A lone tryptophan, flanked on its helix by glutamate and lysine side chains, marked the binding site on a plasmid stabilization system protein from Planctomycetota. From that helix the site spread across a neighbouring strand and its loops. A minibinder of 66 residues was varied against this surface. All structures and binding outcomes described here were computed predictions, and none was measured experimentally.

The target sequence was: MAEVVYAPEADDDLESIVGYIARDKPTAAREWLLKLRETCETIATQSGVGEERKGFGIPGCSSFSVGQYVVFFRPIEGGIEVSRVIHGSRDM

The starting binder was: HRSRRERNREQVAAIKAVLAASPEQLAELRRRAEDDPILDMAVDMVPYMSPEELRQQARNYEAMNQ

Folding the sequences together gives this model.
Amino acid sequence: MAEVVYAPEADDDLESIVGYIARDKPTAAREWLLKLRETCETIATQSGVGEERKGFGIPGCSSFSVGQYVVFFRPIEGGIEVSRVIHGSRDM
Amino acid sequence: HRSRRERNREQVAAIKAVLAASPEQLAELRRRAEDDPILDMAVDMVPYMSPEELRQQARNYEAMNQ
Repeated sequence: MAEVVYAPEADDDLESIVGYIARDKPTAAREWLLKLRETCETIATQSGVGEERKGFGIPGCSSFSVGQYVVFFRPIEGGIEVSRVIHGSRDM
Repeated sequence: HRSRRERNREQVAAIKAVLAASPEQLAELRRRAEDDPILDMAVDMVPYMSPEELRQQARNYEAMNQ
């Protein structure tokens, strides 16, 4: 079965982003997180989804976006590992 | 009750809508997004992504449905 593993840094990113969105839009924050997790699970079962990100210095890194946030991930045995989730403007 | 595939199709439609929108139309989409999280995600992409990047995101969601 495909597995999605979140690095500690990615968990911290998700907590921060959900908190930020929820200040003004609590329903949107919940839906954003559900979409993010659902998409990661789909990608873990499908090869070749996302965009390869060789320029980030991490071999095998790929990305996809959920709203204005970019999810960075790499393949692992049995699924994917999400390494970071970063605002599209880099610095937020 | 929407399936994963239906939500992805809706996300693609929302991205295409923001790509085609004039500034006036985008303002209307932003108002509608207050009650539509899928549309909200697409509207939130606009300040940070070029049209080509937006088209790529639509293709990514379409690929998930293949």

In the starting model, the binder's first helix offered Arg4 and Arg7 to target Glu38, and Asn8 to target Lys35. On its third helix, Met41 lay against target Trp32, Lys35 and Gly67. On its fourth, Gln57 and Tyr61 hydrogen-bonded to the backbone of target Ser65. A script chose the binder mutations, applying each set to the best design so far, termed the parent.

The mutations p.Met41Thr/p.Asp44Trp weakened predicted binding. Both lay on the third helix, where Met41 had reached target Trp32 and Asp44 had rested against target Gln68. The design could not be placed reliably on the target. Threonine may have been too short or tryptophan too bulky, but their effects were inseparable.

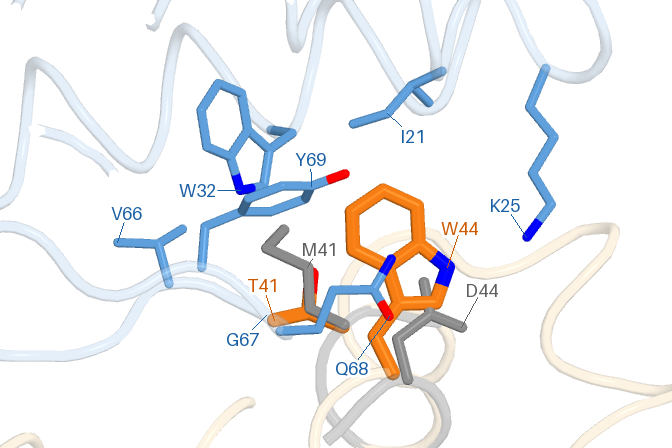
The p.Met41Thr/p.Asp44Trp design overlaid on the parent's pose, with old side chains gray, new ones orange and target residues, including Trp32, Gly67 and Gln68, blue. The close-ups each come from a single predicted structure, whose polar contacts are dashed; only those that persist from model to model count as bonds in the text.

With p.Met41Thr/p.Gln56Lys, the binder was expected to bind worse. Besides shortening Met41, this placed a positive charge where Gln56 had touched target Glu51. Such a charge pairing was plausible, but no dependable pose emerged to support it.

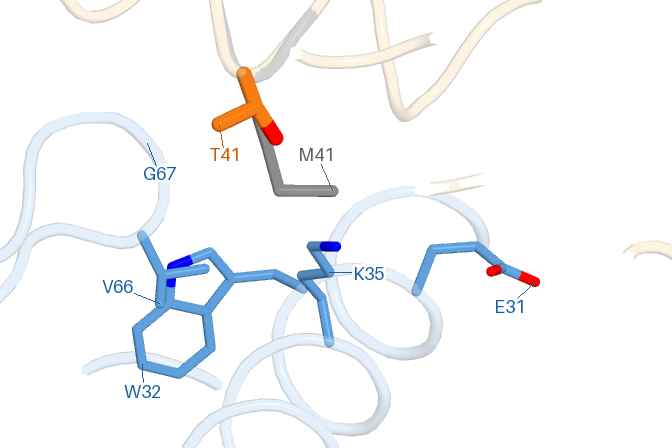
The p.Met41Thr mutation overlaid on the parent's pose, near target Trp32, Lys35 and Gly67.

Following p.Asp40Gln/p.Tyr61Phe, the binder was predicted to hold the target less tightly. The pair removed the charge that had bridged to target Lys25 and the hydroxyl available to the backbone of target Ser65. Either loss could have mattered, and the resulting pose was uncertain.

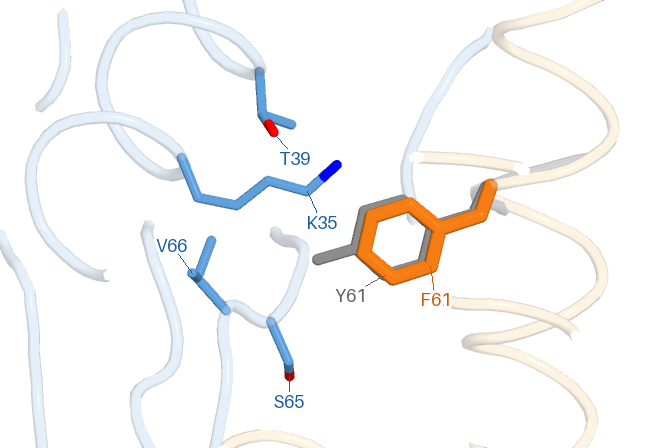
The p.Tyr61Phe mutation overlaid on the parent's pose, beside target Lys35, Thr39 and Ser65.

Variant p.Met41Leu was computed to be affinity-lowering. The contacts of Met41 with target Trp32, Lys35 and Gly67 gave way to an unreliable placement. Because leucine is also hydrophobic, the result suggested a need for methionine's longer, unbranched chain.

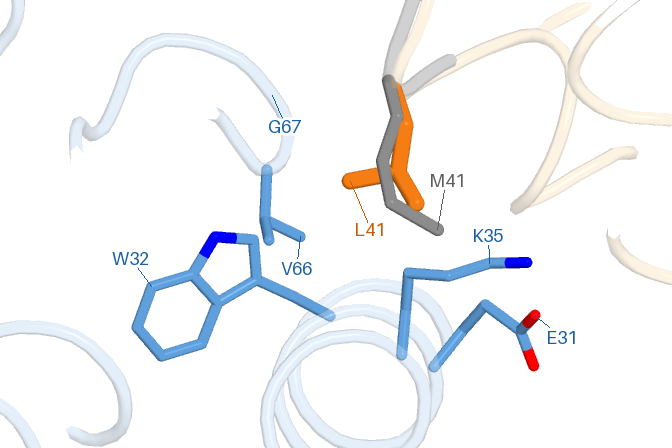
The p.Met41Leu mutation with target Trp32, Lys35 and Gly67.

The predicted effect of p.Gln11Phe was to improve binding greatly. Gln11, on the first helix, had only grazed target Lys35, whereas phenylalanine settled against it. Lysine carries a hydrocarbon stem beneath its charged tip, and the ring probably helped to bury it. Binder Arg7 and Ile38 gained contacts with target Leu34 and Glu31, respectively, while binder Asp44 and Gln56 lost theirs with target Gln68 and Glu51. This design became the parent.

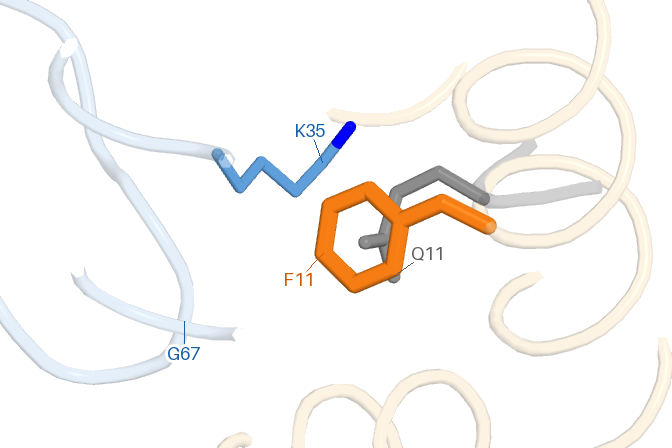
The p.Gln11Phe mutation with target Lys35 and Gly67.

For modelled binding, p.Gln57Lys was strongly detrimental. In this parent, Gln57 lay in only light contact with target Glu51 and Ser65, yet its replacement left no trustworthy pose. A longer, charged side chain may have been hard to accommodate beside the target strand.

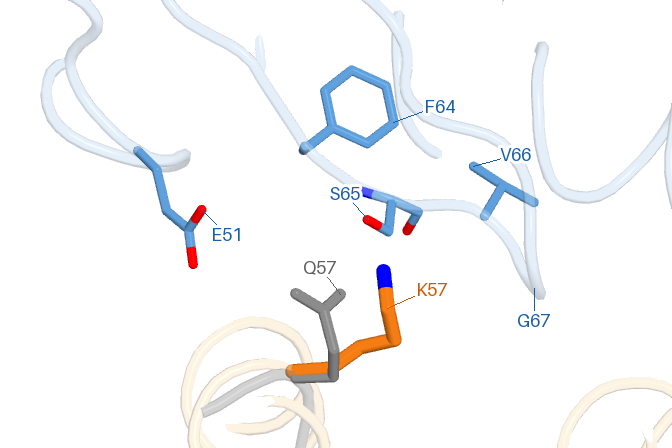
The p.Gln57Lys mutation overlaid on the parent's pose, near target Glu51 and Ser65.

The pair p.Phe11Thr/p.Ile38His sharply weakened predicted binding. It withdrew the ring from target Lys35 and put a polar residue where Ile38 had met target Glu31. The complex was no longer well defined, and neither mutation could be blamed alone.

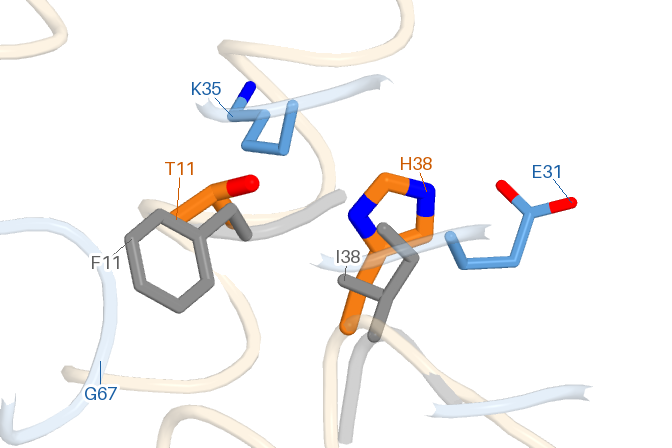
The p.Phe11Thr/p.Ile38His mutations with target Glu31, Lys35 and Gly67.

When p.Phe11Leu/p.Tyr61Phe was made, the binder was expected to bind far worse. Both original rings had leaned on target Lys35, and Tyr61 had also bonded to the backbone of target Ser65. No reliable pose remained, suggesting that hydrophobicity alone was insufficient across these positions.

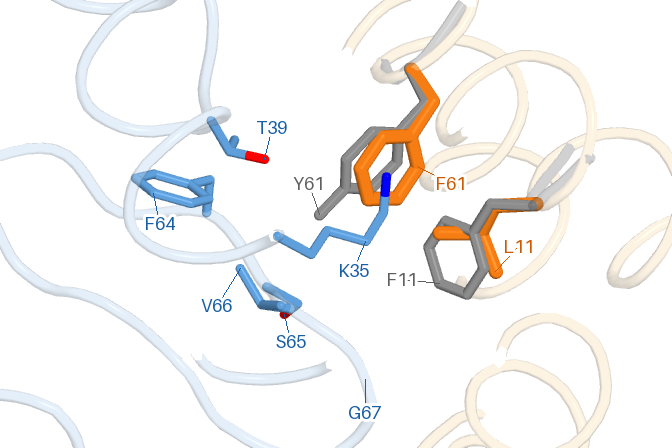
The p.Phe11Leu/p.Tyr61Phe design overlaid on the parent's pose, around target Lys35 and Ser65.

Following p.Met41Leu, now in the presence of Phe11, the binder was predicted to bind less tightly. Leucine still touched target Trp32 and Lys35 but lacked methionine's contacts with target Glu31, Val66 and Gly67. Binder Gln57 gained contact with target Ser65, while binder Arg7 left target Leu34. The branched residue apparently could not span the gap between the target's helix and loop.

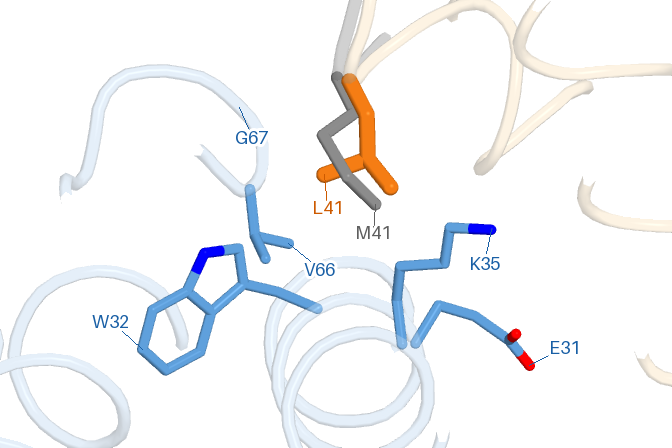
The p.Met41Leu mutation among target Glu31, Trp32, Lys35, Val66 and Gly67.

Variant p.Pro37Leu was modelled as strongly affinity-lowering. On the third helix, leucine retained proline's contact with target Glu31 and added target Ala28, while binder Gln57 and Asn60 gained contacts around the target strand. However, binder Arg7, Ile38 and Met41 lost their hold on target Leu34, Glu31 and Gly67, respectively. Proline's compact, rigid ring may have helped to seat its helix.

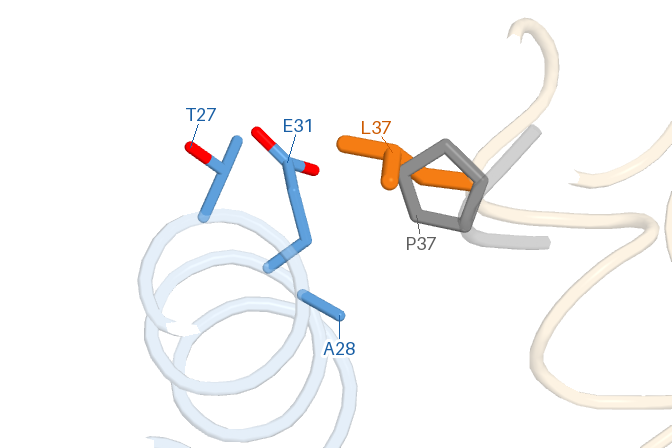
The p.Pro37Leu mutation with target Thr27, Ala28 and Glu31.

Relative to the parent, p.Met45Gln/p.Tyr61Leu greatly reduced computed binding. Met45 had covered target Gly67, and Tyr61 had linked target Lys35 with the backbone of target Ser65. The design had no convincing placement, which could have reflected added polarity over the glycine, loss of the tyrosine, or both.

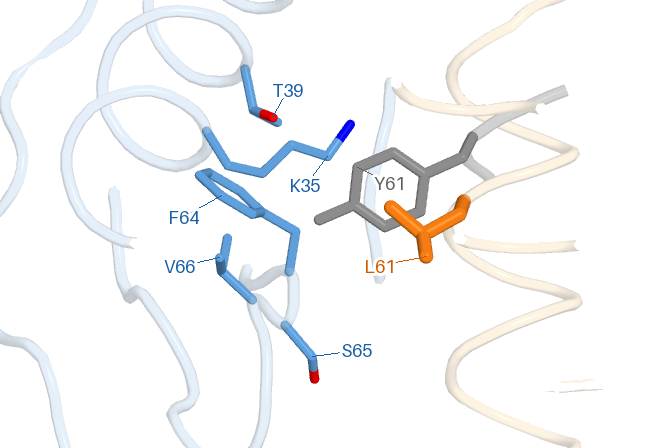
The p.Tyr61Leu mutation with target Lys35, Thr39 and Ser65.

As far as predicted binding went, p.Phe11Leu alone was detrimental. Leucine scarcely reached target Lys35, which supported a role for the broad aromatic face. The penalty was smaller than with p.Phe11Leu/p.Tyr61Phe, implying that the hydroxyl of binder Tyr61 also contributed.

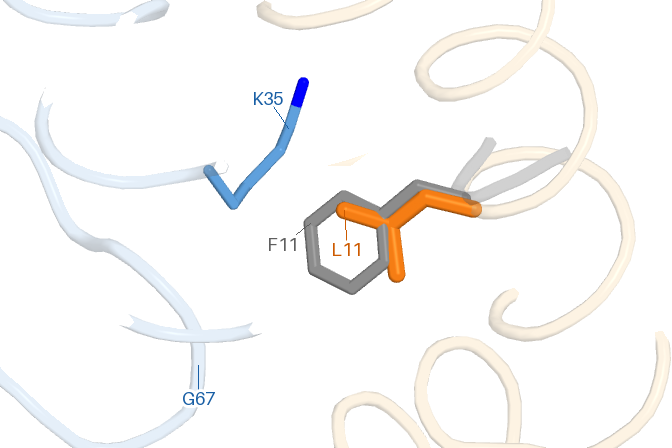
The p.Phe11Leu mutation with target Lys35 and Gly67.

The mutations p.Arg4Pro/p.Ala27Glu improved predicted binding. Proline stayed against target Glu38 but gave up arginine's hydrogen bond to target Thr42, while position 27, on the second helix, made no lasting target contact before or after. Binder Gln57 now met target Ser65 and Gly67 and bonded to the latter's backbone, although binder Met41 and Met64 lost contact with target Gly67 and Ile43, respectively. The benefit may have been indirect and could not be assigned to either mutation. Both were carried forward.

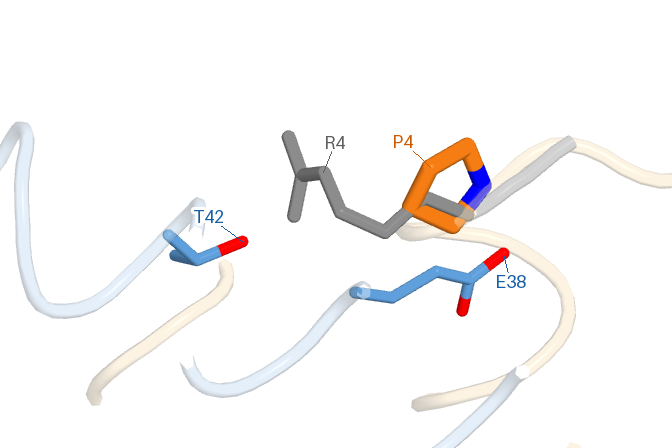
The p.Arg4Pro mutation with target Glu38 and Thr42.

With p.Pro4Asn/p.Gln57Asp, the binder was expected to bind much worse. Asparagine preserved the contact with target Glu38, but aspartate merely brushed target Ser65 and lost the bond to target Gly67. Other contacts were rearranged, including loss of a salt bridge between binder Asp44 and target Lys25. Aspartate is shorter than glutamine and lacks its hydrogen-bond donor, a plausible cause, though the accompanying mutation could have contributed.

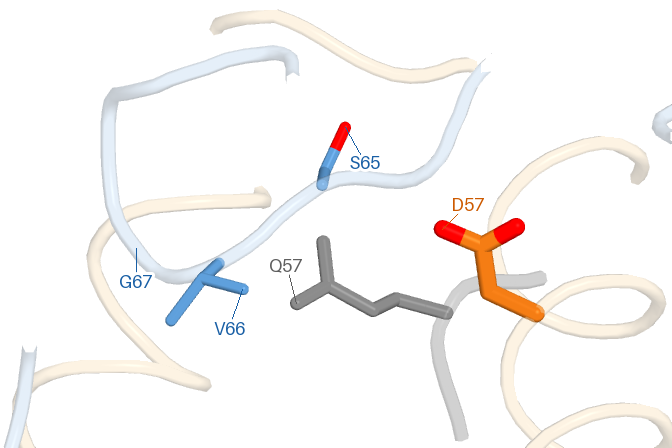
The p.Gln57Asp mutation with target Ser65, Val66 and Gly67.

Following p.Pro47Asp, the binder was predicted to bind more tightly. Neither residue made steady contact with the target, but the pose shifted. Binder Arg2 and Arg7 formed salt bridges to target Glu31, and Arg7 also came against target Lys35. Binder Asp40 and Asp44 lost their bridges to target Lys25, and binder Tyr48 left target His87. Removing a proline may have relaxed the third helix and allowed this reseating. The design became the parent.

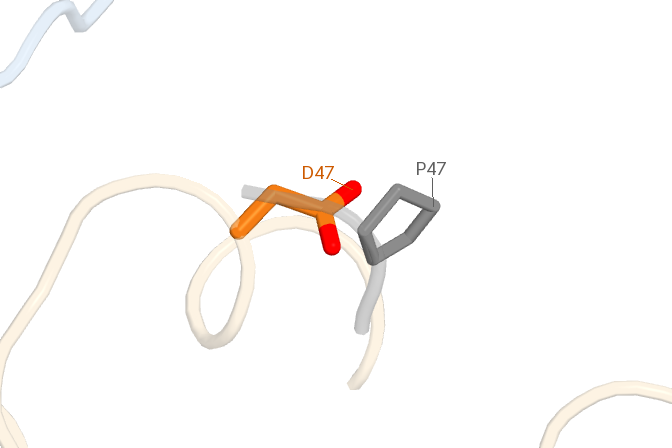
The p.Pro47Asp mutation, with no target residue near enough to be drawn.

Variant p.Ile38Val was computed to be strongly affinity-lowering. Valine actually made fuller contact with target Glu31 than isoleucine had in this parent. However, binder Arg2 lost its bridge to that glutamate, and binder Arg7 no longer lay along target Lys35 and Glu38. Isoleucine may have served mainly to position the binder's first helix.

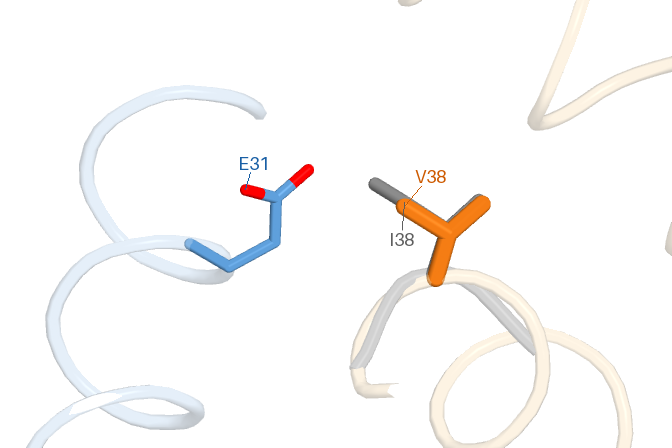
The p.Ile38Val mutation with target Glu31.

The modelled effect of p.Asn8Asp was a large reduction in binding. A hydrogen bond to target Lys35 became a salt bridge, but binder Arg2 lost its bridge to target Glu31 and binder Arg7 its packing against target Glu38. The new charge may have been costly to bury, or may have diverted the nearby arginines.

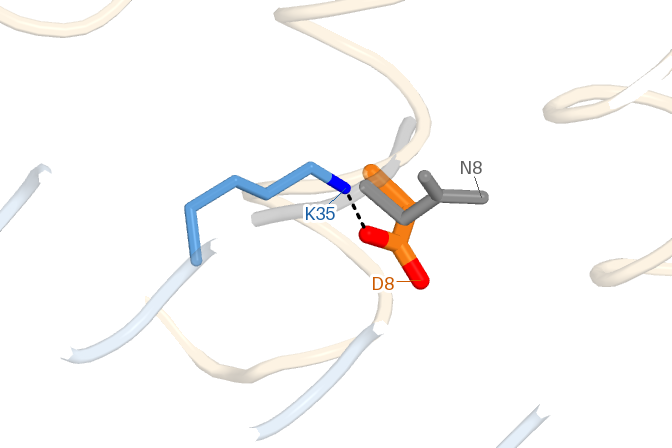
The p.Asn8Asp mutation with target Lys35.

For predicted binding, p.Gln57Val was highly detrimental. The parent's glutamine had bonded to the backbone of target Ser65, which valine's short, nonpolar side chain could not do, and no dependable pose was found. Together with the lysine and aspartate designs, this pointed to a preference for a neutral amide of sufficient reach.

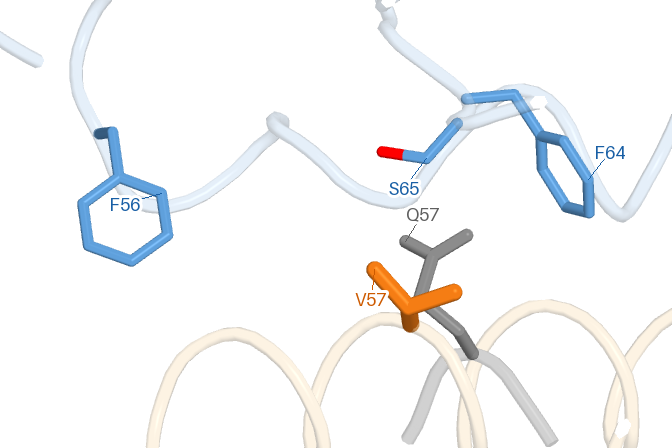
The p.Gln57Val mutation with target Phe56, Phe64 and Ser65.

The mutation p.Ile38Lys greatly weakened predicted binding. Despite its complementary charge, lysine formed no stable contact with target Glu31, which isoleucine had lightly touched. Binder Asp40 and Tyr48 regained target Lys25 and His87, but binder Arg2 and Arg7 lost their bridges to target Glu31, and Arg7 left target Lys35. As with valine, the harm appeared to pass through the first helix.

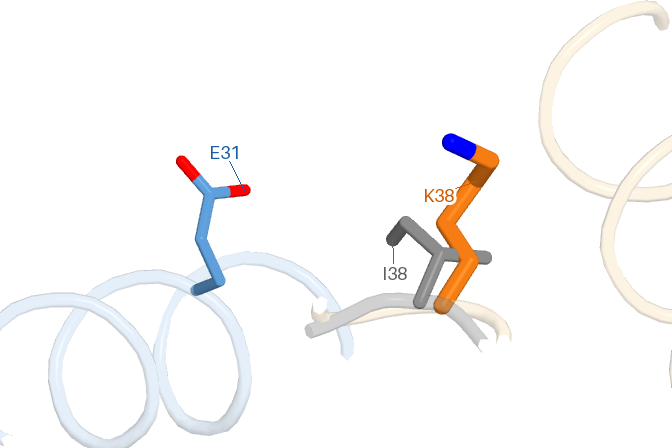
The p.Ile38Lys mutation with target Glu31.

The best design overall carried p.Arg4Pro/p.Gln11Phe/p.Ala27Glu/p.Pro47Asp. It was predicted to bind far better than the starting binder, and its interface was modelled with confidence.

Its sequence was: HRSPRERNREFVAAIKAVLAASPEQLEELRRRAEDDPILDMAVDMVDYMSPEELRQQARNYEAMNQ

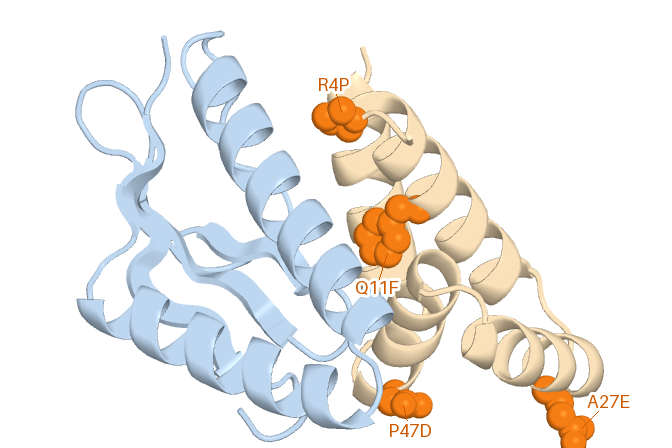
The final complex, with the target pale blue, the binder pale orange and side chains differing from the start shown as orange spheres.

Taken together, the predictions favored a binder that surrounded target Lys35 with an aromatic ring at position 11, a neutral hydrogen-bonding asparagine at 8 and a tyrosine at 61. They favored a flexible methionine at 41, reaching from target Trp32 to Gly67, and polar groups on binder Gln57 and Tyr61 to meet the backbone of target Ser65. In the best model, binder Arg2 and Arg7 paired with the target helix's glutamates, while binder Tyr48 and Met64 extended the interface, although none of these was mutated. Less directly, the predictions favored Pro37, Ile38 and Asp47 in the binder, along with Pro4 and Glu27 as a pair.

They disfavored leucine at binder positions 11, 37 and 41, valine at 38 and 57, and new charges at 8, 38 and 57, even where an opposite charge lay nearby on the target. An added local contact was therefore a poor guide by itself, and was best judged by how the rest of the binder sat against the target's helix and strand.